Q: The target is a lipocalin-like domain-containing protein from the Chryseobacterium group.

Target sequence: MKTITNSLIAGLFLSSLFCFSQETTNPLANTQWKGVASIPTPAEVIFRFNTDDLDLLYQGNVIEKMKYSFTDQGTLKLVKIEGNSPCDSKDEGLYKYQIANDTLTFIIMNDNCGERQAAFDGNGYKKVVAGMAE

Starting antibody Fv, numbered sequentially along each chain: VH: EVQLVESGGGLMRPGGSLKLSCAASGFTFSDYKMSWVRQTPEKRLEWVAYISDDGDIIYYADTEKGRFTISRDNAKNTLYLQLSSLKIEDTAMYYCVRVSNDGKYTYYWGQGTSVTVSS VL: DIKMTQSPSSMYASLGERVTFTCKASQDVLNGLSWFQQRPGKSPKTLIYRISNLDDGVPSRFSGSGSGQDYSLTISSLEYEDMGVYFCLQNLVKPYTFGGGTKLELK

This is the structural model for those sequences.
């Protein structure tokens, strides 16, 4: 905001910046997605996205917990918090994701943990409706 | 050299309280998840409690049902287990256990501290 | 809770024999299965993690196998220092649970 005329431009700029900051979207927060994953053999799982962490459920039990976040480009970043996988807690996994027709699909970009890659390389996961999940 | 040294065990009566400590050395304590595991006089191993490296995630076995509290002080390299409302069946050797952080998910066990609960 | 069952509770074997320990889980524990050795008067020590991987410093005469609900630990040729109690652990699902152990005694 350098001049009265530039104040309006700077105000619009600040509004745009605030809009982008307020438009931080986490379309995965508080959602659950059911499908078949390799862990290490094919099994039915639920990916349960909480506000800032992700549970992998098998037969109703959490078997892995991960921190999830998004890069500046909107890529999903995963870091193991705990669980019996061989993933190192220091290794970051990077995945593109797509949501179409209530189906979540992941596309591996980079991950040193092969077992995490296998778990996320399914044929898509169906959204579980809130309150109707068992 | 990695060392886990438990202390604070002793002879207690039912209903009593006791705080166990585990002094850690030879490694960066704050990088590791920790656990307490006990061994009964019958030699059964029972997982008691688990705490994440930063202390934010905690799990207890169902048998403790709110009587035990795990905590850690990363500045002092010390793990704690507060035992409350002690029962005779809590008699055991209590082990401090370090969980590996390298993807192997293996365990390093201390020497244990003995807790005896009797009337 | 997942129940881990080890039987028998004890066994006897001679030096040089092949010894096999078994562990049965009440449900499929995938690869969340570890084995521990406790020598007399000592703390438990990890032998095997994720079914079949030897921990550092564990002799190659030890091996693990299994899947689903049924798991085994084998000592290919028993040595004197192998006396003690052997425990399995499932660490797939909290609460993590141990088997009751199998005591190995020398004939």
């Amino acid at each position: 905001m350098k001049t009265i005329t530039n104040s309006l431009i700077a105000g619009l700029f600040l509004s745009s910046l605030f809009c982008f900051s307020q438009e931080t979207t986490n379309p995965l927060a508080n959602t659950q997605w059911k499908g078949v994953a390799s862990i290490p053999t094919p099994a039915e799982v639920i990916f349960r996205f909480n506000t800032d962490d992700l549970d992998l459920l098998y037969q109703g039990n959490v078997i892995e917990k991960m921190k999830y976040s998004f890069t500046d480009q909107g890529t999903l970043k995963l870091v193991k918090i705990e669980g019996n996988s061989p993933c190192d807690s220091k290794d970051e996994g990077l995945y593109k994701y797509q949501i179409a027709n209530d189906t979540l699909t992941f596309i591996i970009m980079n991950d040193n943990c092969g077992e995490r890659q296998a778990a996320f390389d399914g044929n898509g996961y169906k959204k579980v409706v809130a309150g109707m999940a068992e | 050299e990695v060392q886990l040294v438990e202390s604070g065990g002793g002879l207690m009566r039912p209903g009593g309280s006791l705080k166990l400590s585990c002094a850690a050395s030879g490694f960066t304590f704050s990088d590791y998840k920790m656990s307490w595991v006990r061994q009964t006089p019958e030699k059964r191993l029972e997982w008691v409690a688990y705490i994440s490296d930063d202390g934010d995630i905690i799990y207890y076995a169902d048998t403790e049902k709110g009587r035990f509290t795990i905590s850690r002080d990363n500045a002092k390299n010390t793990l704690y287990l507060q035992l409350s409302s002690l029962k005779i069946e809590d008699t055991a050797m209590y082990y401090c256990v370090r969980v590996s952080n390298d993807g192997k998910y293996t365990y390093y066990w201390g020497q244990g501290t003995s807790v005896t609960v009797s009337s | 809770d997942i129940k881990m069952t080890q039987s028998p509770s004890s066994m006897y074997a001679s030096l040089g024999e092949r010894v096999t320990f078994t562990c049965k889980a009440s449900q499929d524990v995938l690869n969340g299965l570890s084995w521990f050795q406790q020598r007399p008067g000592k703390s438990p020590k990890t032998l095997i993690y994720r079914i079949s991987n030897l921990d550092d410093g564990v002799p190659s005469r030890f091996s693990g196998s299994g899947s689903g609900q049924d798991y085994s630990l084998t000592i290919s040729s028993l040595e004197y220092e192998d006396m003690g109690v052997y425990f399995c652990l499932q660490n797939l699902v909290k609460p993590y649970t141990f088997g009751g152990g199998t005591k190995l005694e020398l004939k």

All structures and binding effects here are computational predictions, not experimental findings.

With H: and L: marking the antibody chains and target residues unprefixed, the first round changes G to R at position H:103 and N to Y at L:31. The glycine grazes S85, P86 and C87, the asparagine N84 and E115. What happens?

A: The pair is predicted to improve binding and is kept. H:R103 rests on P86 and forms a salt bridge with the target's D91, while L:Y31 covers N84 and S85. Longer side chains probably turn glancing contacts into useful ones.

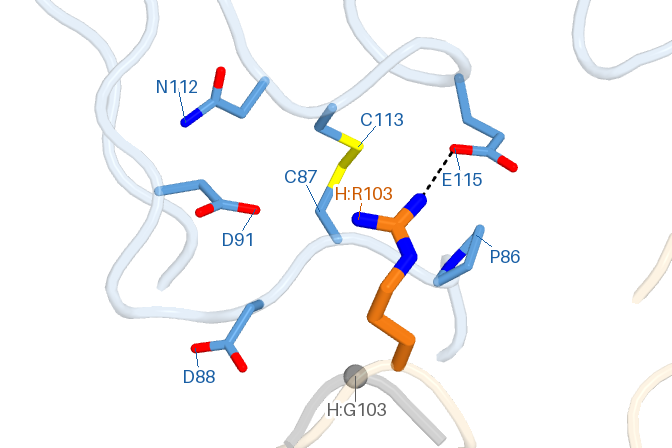
H:G103R near P86, D91 and E115, with the old side chain gray, the new one orange and target residues blue. Dashes in these pictures mark polar contacts in a single prediction; the description keeps to bonds found in a majority of the models.

Q: Next come N to T at H:101, which hydrogen-bonds to S89, and L to W at L:92, which lies against I63.

A: The calculation strongly disfavors them. No reliable pose emerges, so contacts cannot explain why.

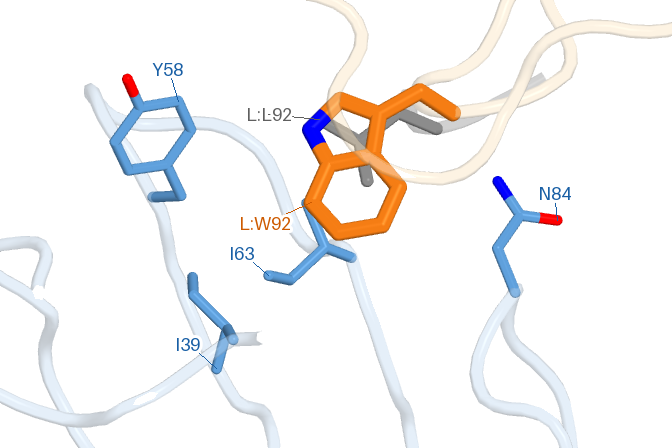
L:L92W near I39, Y58, I63 and N84.

Q: What about Y to N at H:59 and K to I at L:94? The tyrosine brushes K65 and E82, and the lysine forms a salt bridge with E82.

A: Binding is predicted to be much weaker. H:N59 only grazes E82, L:I94 grazes V62, and H:Y105 loses a hydrogen bond to E82. A hydrophobic isoleucine may be a poor neighbor for that acid.

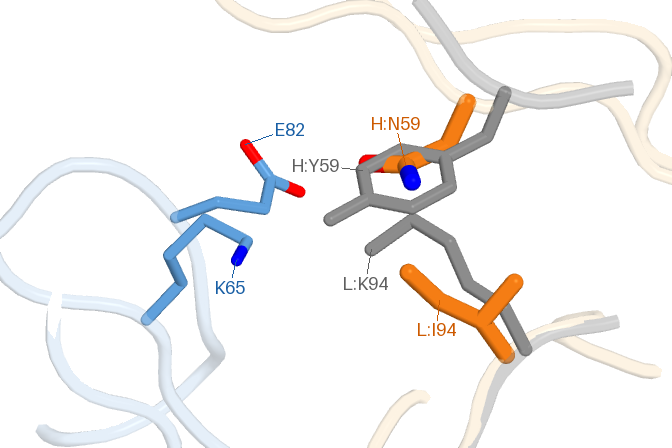
L:K94I and H:Y59N near K65 and E82.

Q: And N to D at L:91, a hydrogen-bond partner of N84, with K to R at L:94, the salt-bridge partner of E82?

A: This version is predicted to bind more tightly and becomes the best design so far. Arginine preserves the bridge, and L:D91 holds N84 through both side chain and backbone. Firmer bonding to that amide may help.

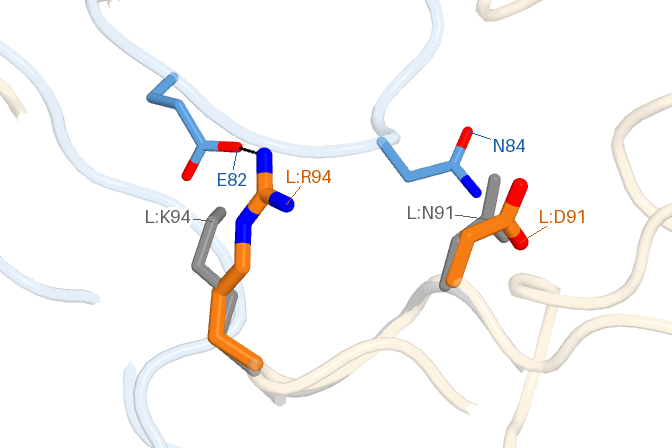
L:N91D and L:K94R near E82 and N84.

Q: Now take Y to R at L:31 and V to N at L:93. The tyrosine meets I39 and N84, the valine N61.

A: They are predicted to impair binding severely. L:R31 touches P40 instead, while L:N93 stays against N61. Giving up the ring's cover over N84 could be costly.

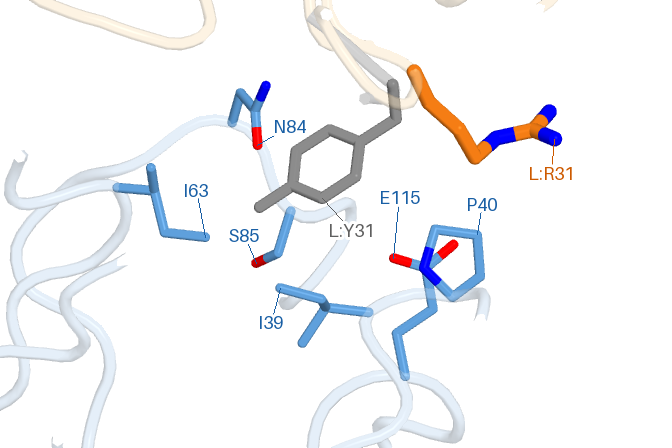
L:Y31R near I39, P40, N84 and E115.

Q: How do I to V at H:57 and D to L at L:28 fare? The isoleucine sits against I81, and the aspartate hydrogen-bonds to Y58.

A: Both together are heavily disfavored by the calculation. H:V57 hardly reaches I81, and L:L28 merely skims Y58 and Q59. Valine is shorter and leucine cannot accept the tyrosine's hydrogen bond, so either may contribute.

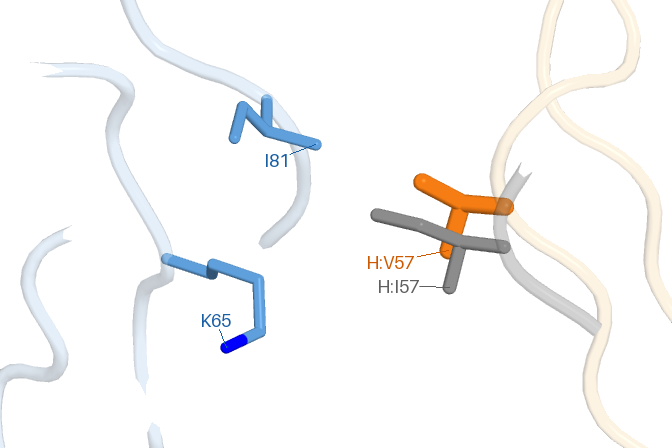
H:I57V near K65 and I81.

Q: Consider Y to Q at H:59, which grazes E82, and Y to A at H:105, which hydrogen-bonds to E82 and covers G83 and N84.

A: Predicted binding is about unchanged, and neither mutation is kept. H:Q59 has no stable contact and H:A105 just brushes N84. New bonds from H:N101 and H:D102 to K80 may compensate.

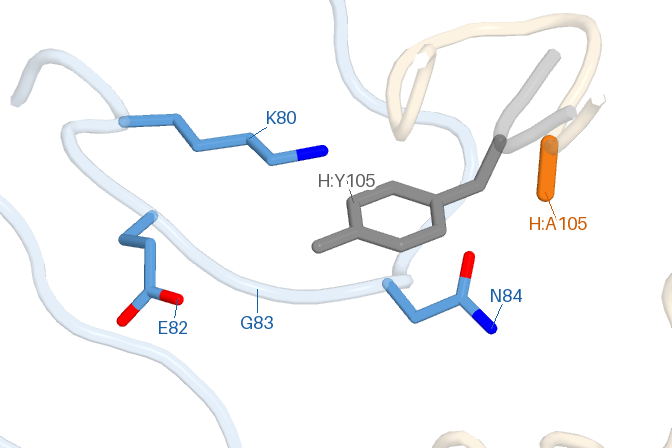
H:Y105A near K80, E82, G83 and N84.

Q: What follows from V to I at H:99, which has no lasting target contact, and R to Q at L:94, which bridges to E82?

A: The calculation favors the pair, and both carry forward. Neither new residue steadily touches the target, and E82 also loses hydrogen bonds from H:Y105 and L:Y96. L:D28 settles against Y58, but the contacts do not really explain the gain. The salt bridge appears dispensable.

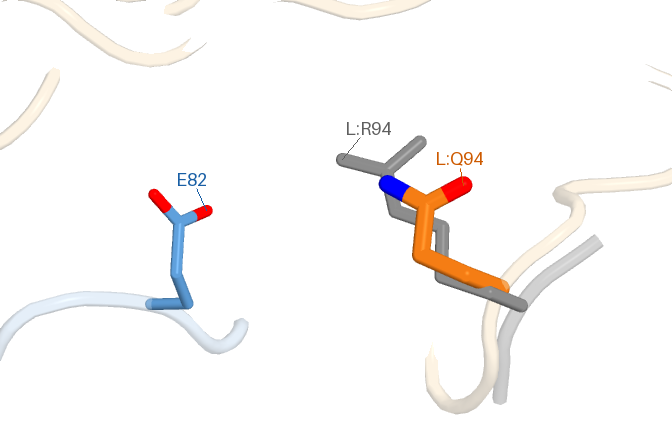
L:R94Q near E82.

Q: The next round has S to L at H:52, without a stable target contact, and V to W at L:93, which leans on N61.

A: It is predicted to bind far more weakly. H:L52 still finds no partner, while L:W93 spreads across Y58, Q59 and N61. The pose shifts and H:Y50 and H:Y105 lose packing, suggesting that the added bulk displaces the antibody.

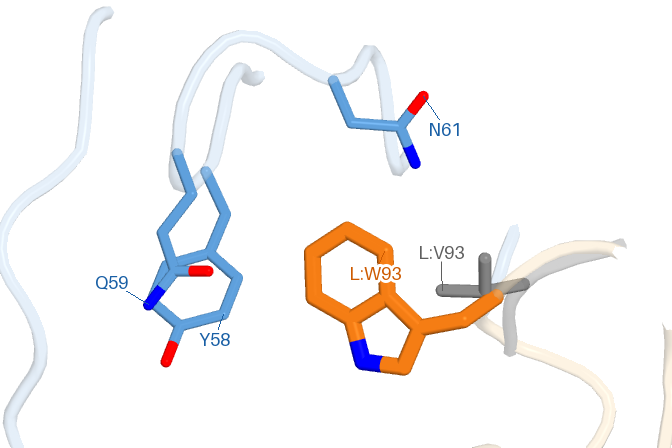
L:V93W near Y58, Q59 and N61, with the old binder laid onto the new pose.

Q: What of R to E at H:103 and L to W at L:30? The arginine now engages P86 and E115, and the leucine contacts I39 and Y58.

A: Predicted binding is greatly impaired. L:W30 adds P40 and A43, but H:E103 loses the arginine's contacts, including its E115 salt bridge, and sits near D88, as does H:D102. Repulsion between acids is a likely contributor.

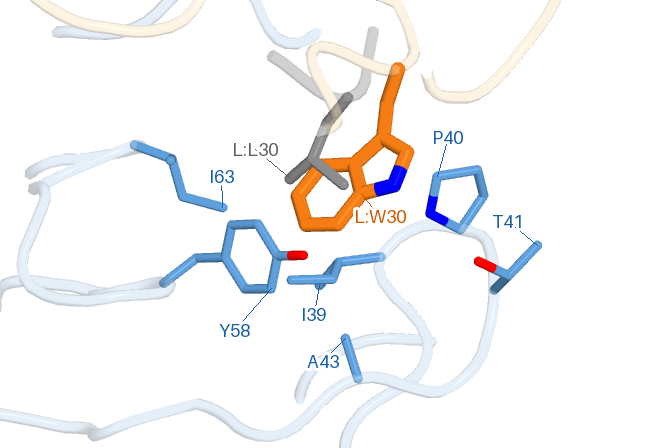
L:L30W near I39, P40, A43 and Y58.

Q: Suppose Y to G at L:31, which covers N84, accompanies G to S at L:32, which only skims it.

A: The calculation disfavors this by a wide margin. L:S32 hydrogen-bonds to N84, but L:G31 loses steady contact and L:D28 releases Y58. The new bond apparently cannot offset those losses.

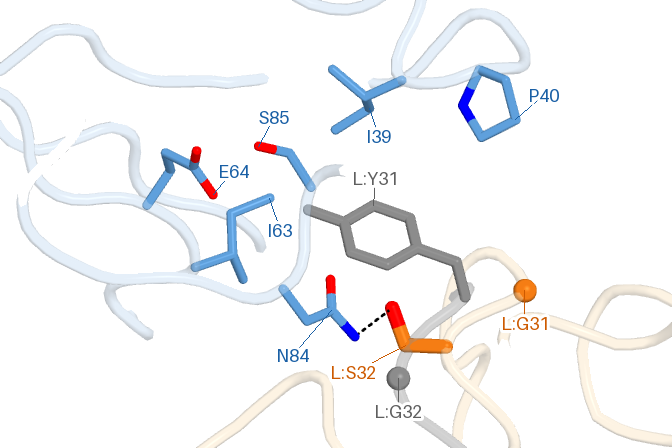
L:Y31G and L:G32S near I39, P40, N84 and S85.

Q: Then there are Y to V at H:50, which lies against E82 and hydrogen-bonds to it, and V to G at L:93, beside N61.

A: Much weaker binding is predicted. H:V50 has no steady partner, and L:G93 only brushes V62. Both replacements are probably too small to fill the space left behind.

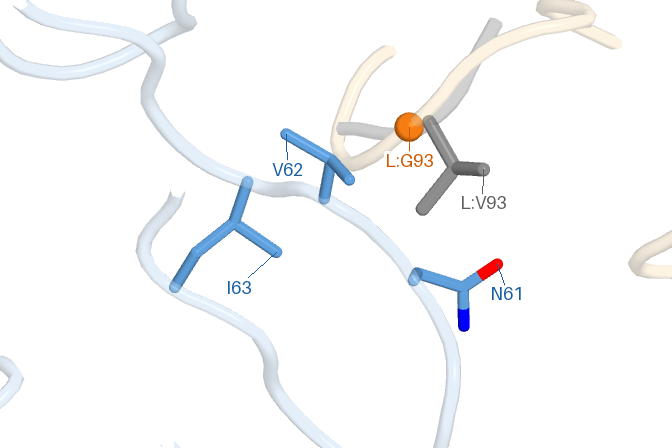
L:V93G near N61, V62 and I63.

Q: How about K to V at H:33, which hydrogen-bonds to the I81 backbone, and Y to H at H:59, which grazes K65?

A: These are predicted to improve binding, giving a new best design so far. H:V33 loses contact, but H:H59 nestles against E82 and hydrogen-bonds to it. H:N101 gains bonds to K80, the I81 backbone and S89. Histidine may suit the acid, and removing lysine may make room for H:N101.

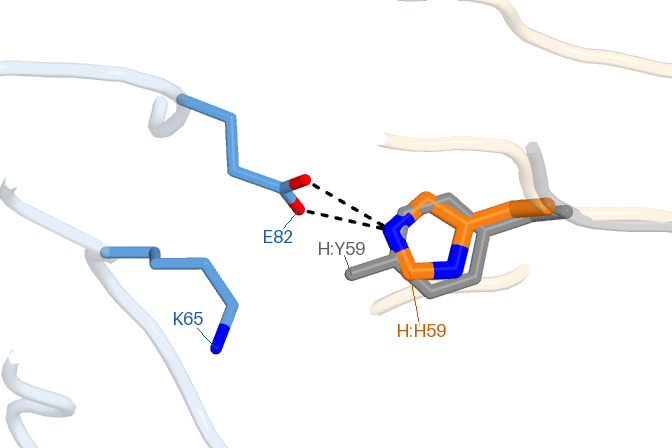
H:Y59H near K65 and E82.

Q: Next are D to F at H:31, which forms a salt bridge with K90, and D to H at L:91, which hydrogen-bonds to N84.

A: The calculation strongly disfavors the combination. H:F31 loses K90. L:H91 still bonds to N84, but H:Y105 leaves G83 and N84, and H:R103 loses its hydrogen bond to P86. The missing charge pair and crowding around N84 are both plausible causes.

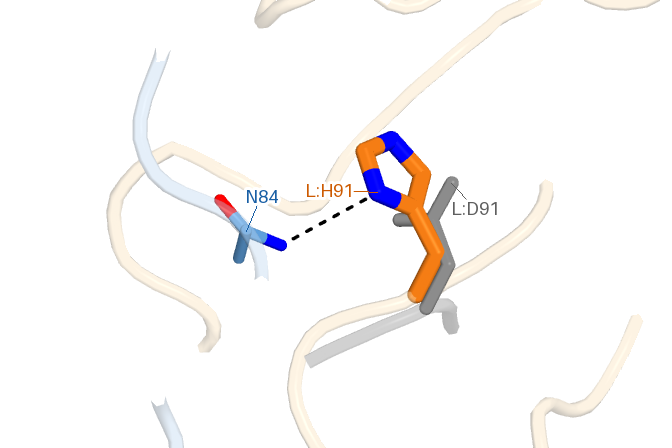
L:D91H beside N84.

Q: What happens with I to Y at H:57, now against K65, and G to N at L:32, lightly touching N84?

A: The design is predicted to bind more weakly. H:Y57 bonds to D53 and contacts K65, I81 and E82, while L:N32 bonds to N84. However, H:H59 loses its packing against E82 and L:D28 loses Y58. Larger residues may be disturbing their neighbors.

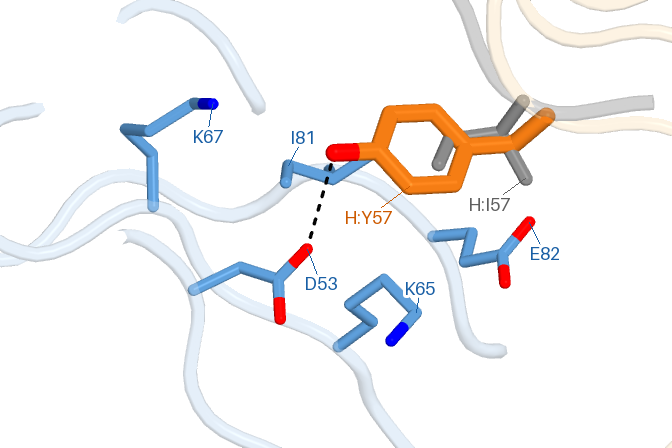
H:I57Y near D53, K65, I81 and E82.

Q: And D to G at L:91, bonded to N84, with L to V at L:92, resting against I63?

A: A large loss of binding is predicted. L:V92 keeps I63, but L:G91 lets go of N84, and L:R50 loses its bond to the N84 backbone. Loosening that network probably matters.

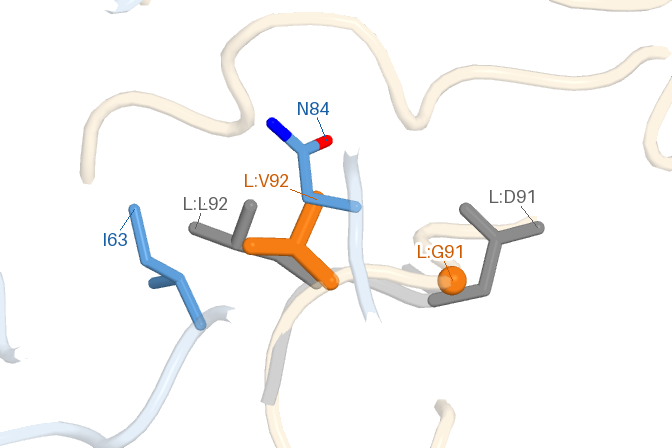
L:L92V and L:D91G near I63 and N84.

Q: What about D to E at H:102, which skims K80 and S85 through D88, and L to Y at L:92, next to I63?

A: They are predicted to impair binding substantially. L:Y92 retains I63 and adds bonds to N61 and the Y58 backbone, but H:E102 presses against D88, and H:N101 loses bonds to I81 and S89. Like charges and a disturbed heavy-chain loop may outweigh the additions.

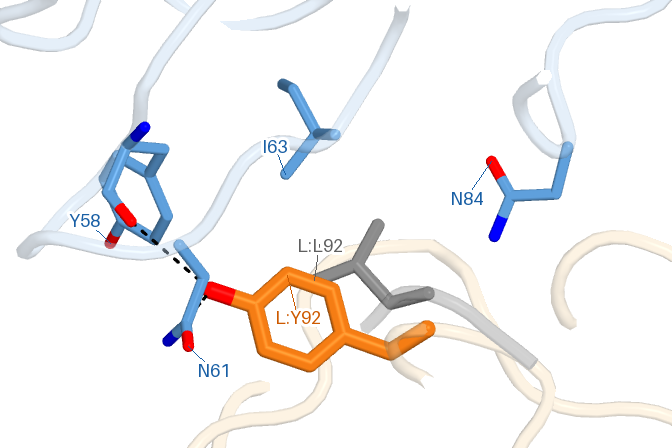
L:L92Y near Y58, N61, I63 and N84.

Q: Which design is best overall?

A: The one carrying H:K33V, H:Y59H, H:V99I, H:G103R, L:N31Y, L:N91D and L:K94Q. It is predicted to bind far more tightly than the start, with a confidently modelled interface.

Final sequence: VH: EVQLVESGGGLMRPGGSLKLSCAASGFTFSDYVMSWVRQTPEKRLEWVAYISDDGDIIHYADTEKGRFTISRDNAKNTLYLQLSSLKIEDTAMYYCVRISNDRKYTYYWGQGTSVTVSS VL: DIKMTQSPSSMYASLGERVTFTCKASQDVLYGLSWFQQRPGKSPKTLIYRISNLDDGVPSRFSGSGSGQDYSLTISSLEYEDMGVYFCLQDLVQPYTFGGGTKLELK

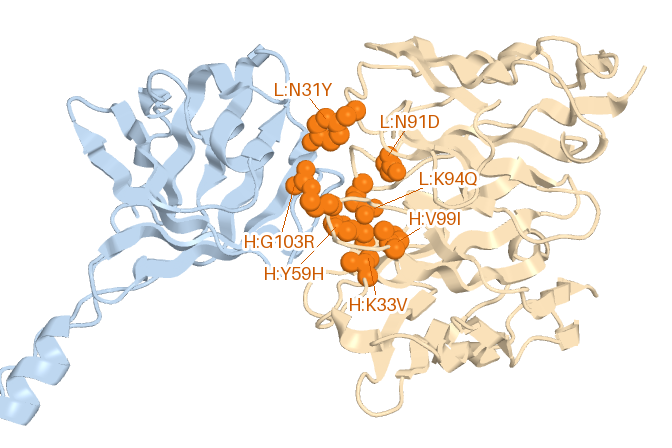
The final complex, with the target pale blue, the binder pale orange and side chains that differ from the start as orange spheres.

Q: What does this target want from a binder?

A: Mutations came in pairs, so individual preferences remain inferences. The predictions favor a close fit along K80 to K90. N84 is surrounded by an acceptor at L:91, aromatic cover at L:31 and the arginine at L:50. H:Y105 joins them, though it may be replaceable. E82 suits H:Y50 and a histidine at H:59, without needing a salt bridge from L:94, and H:N101 supplies hydrogen bonds to K80, I81 and S89.

They also favor complementary charges: arginine at H:103 for E115, and aspartate at H:31 for K90. Around I39, Y58, N61, I63 and K65, they prefer medium aliphatic side chains at L:30, L:92, L:93 and H:57, with L:D28 bonding to Y58.

They disfavor extra acidic reach toward D88, large aromatics at those aliphatic positions, side chains at L:32, and trimming L:31, L:91, L:93 or H:50. Extra contacts tend not to pay when they cost existing ones.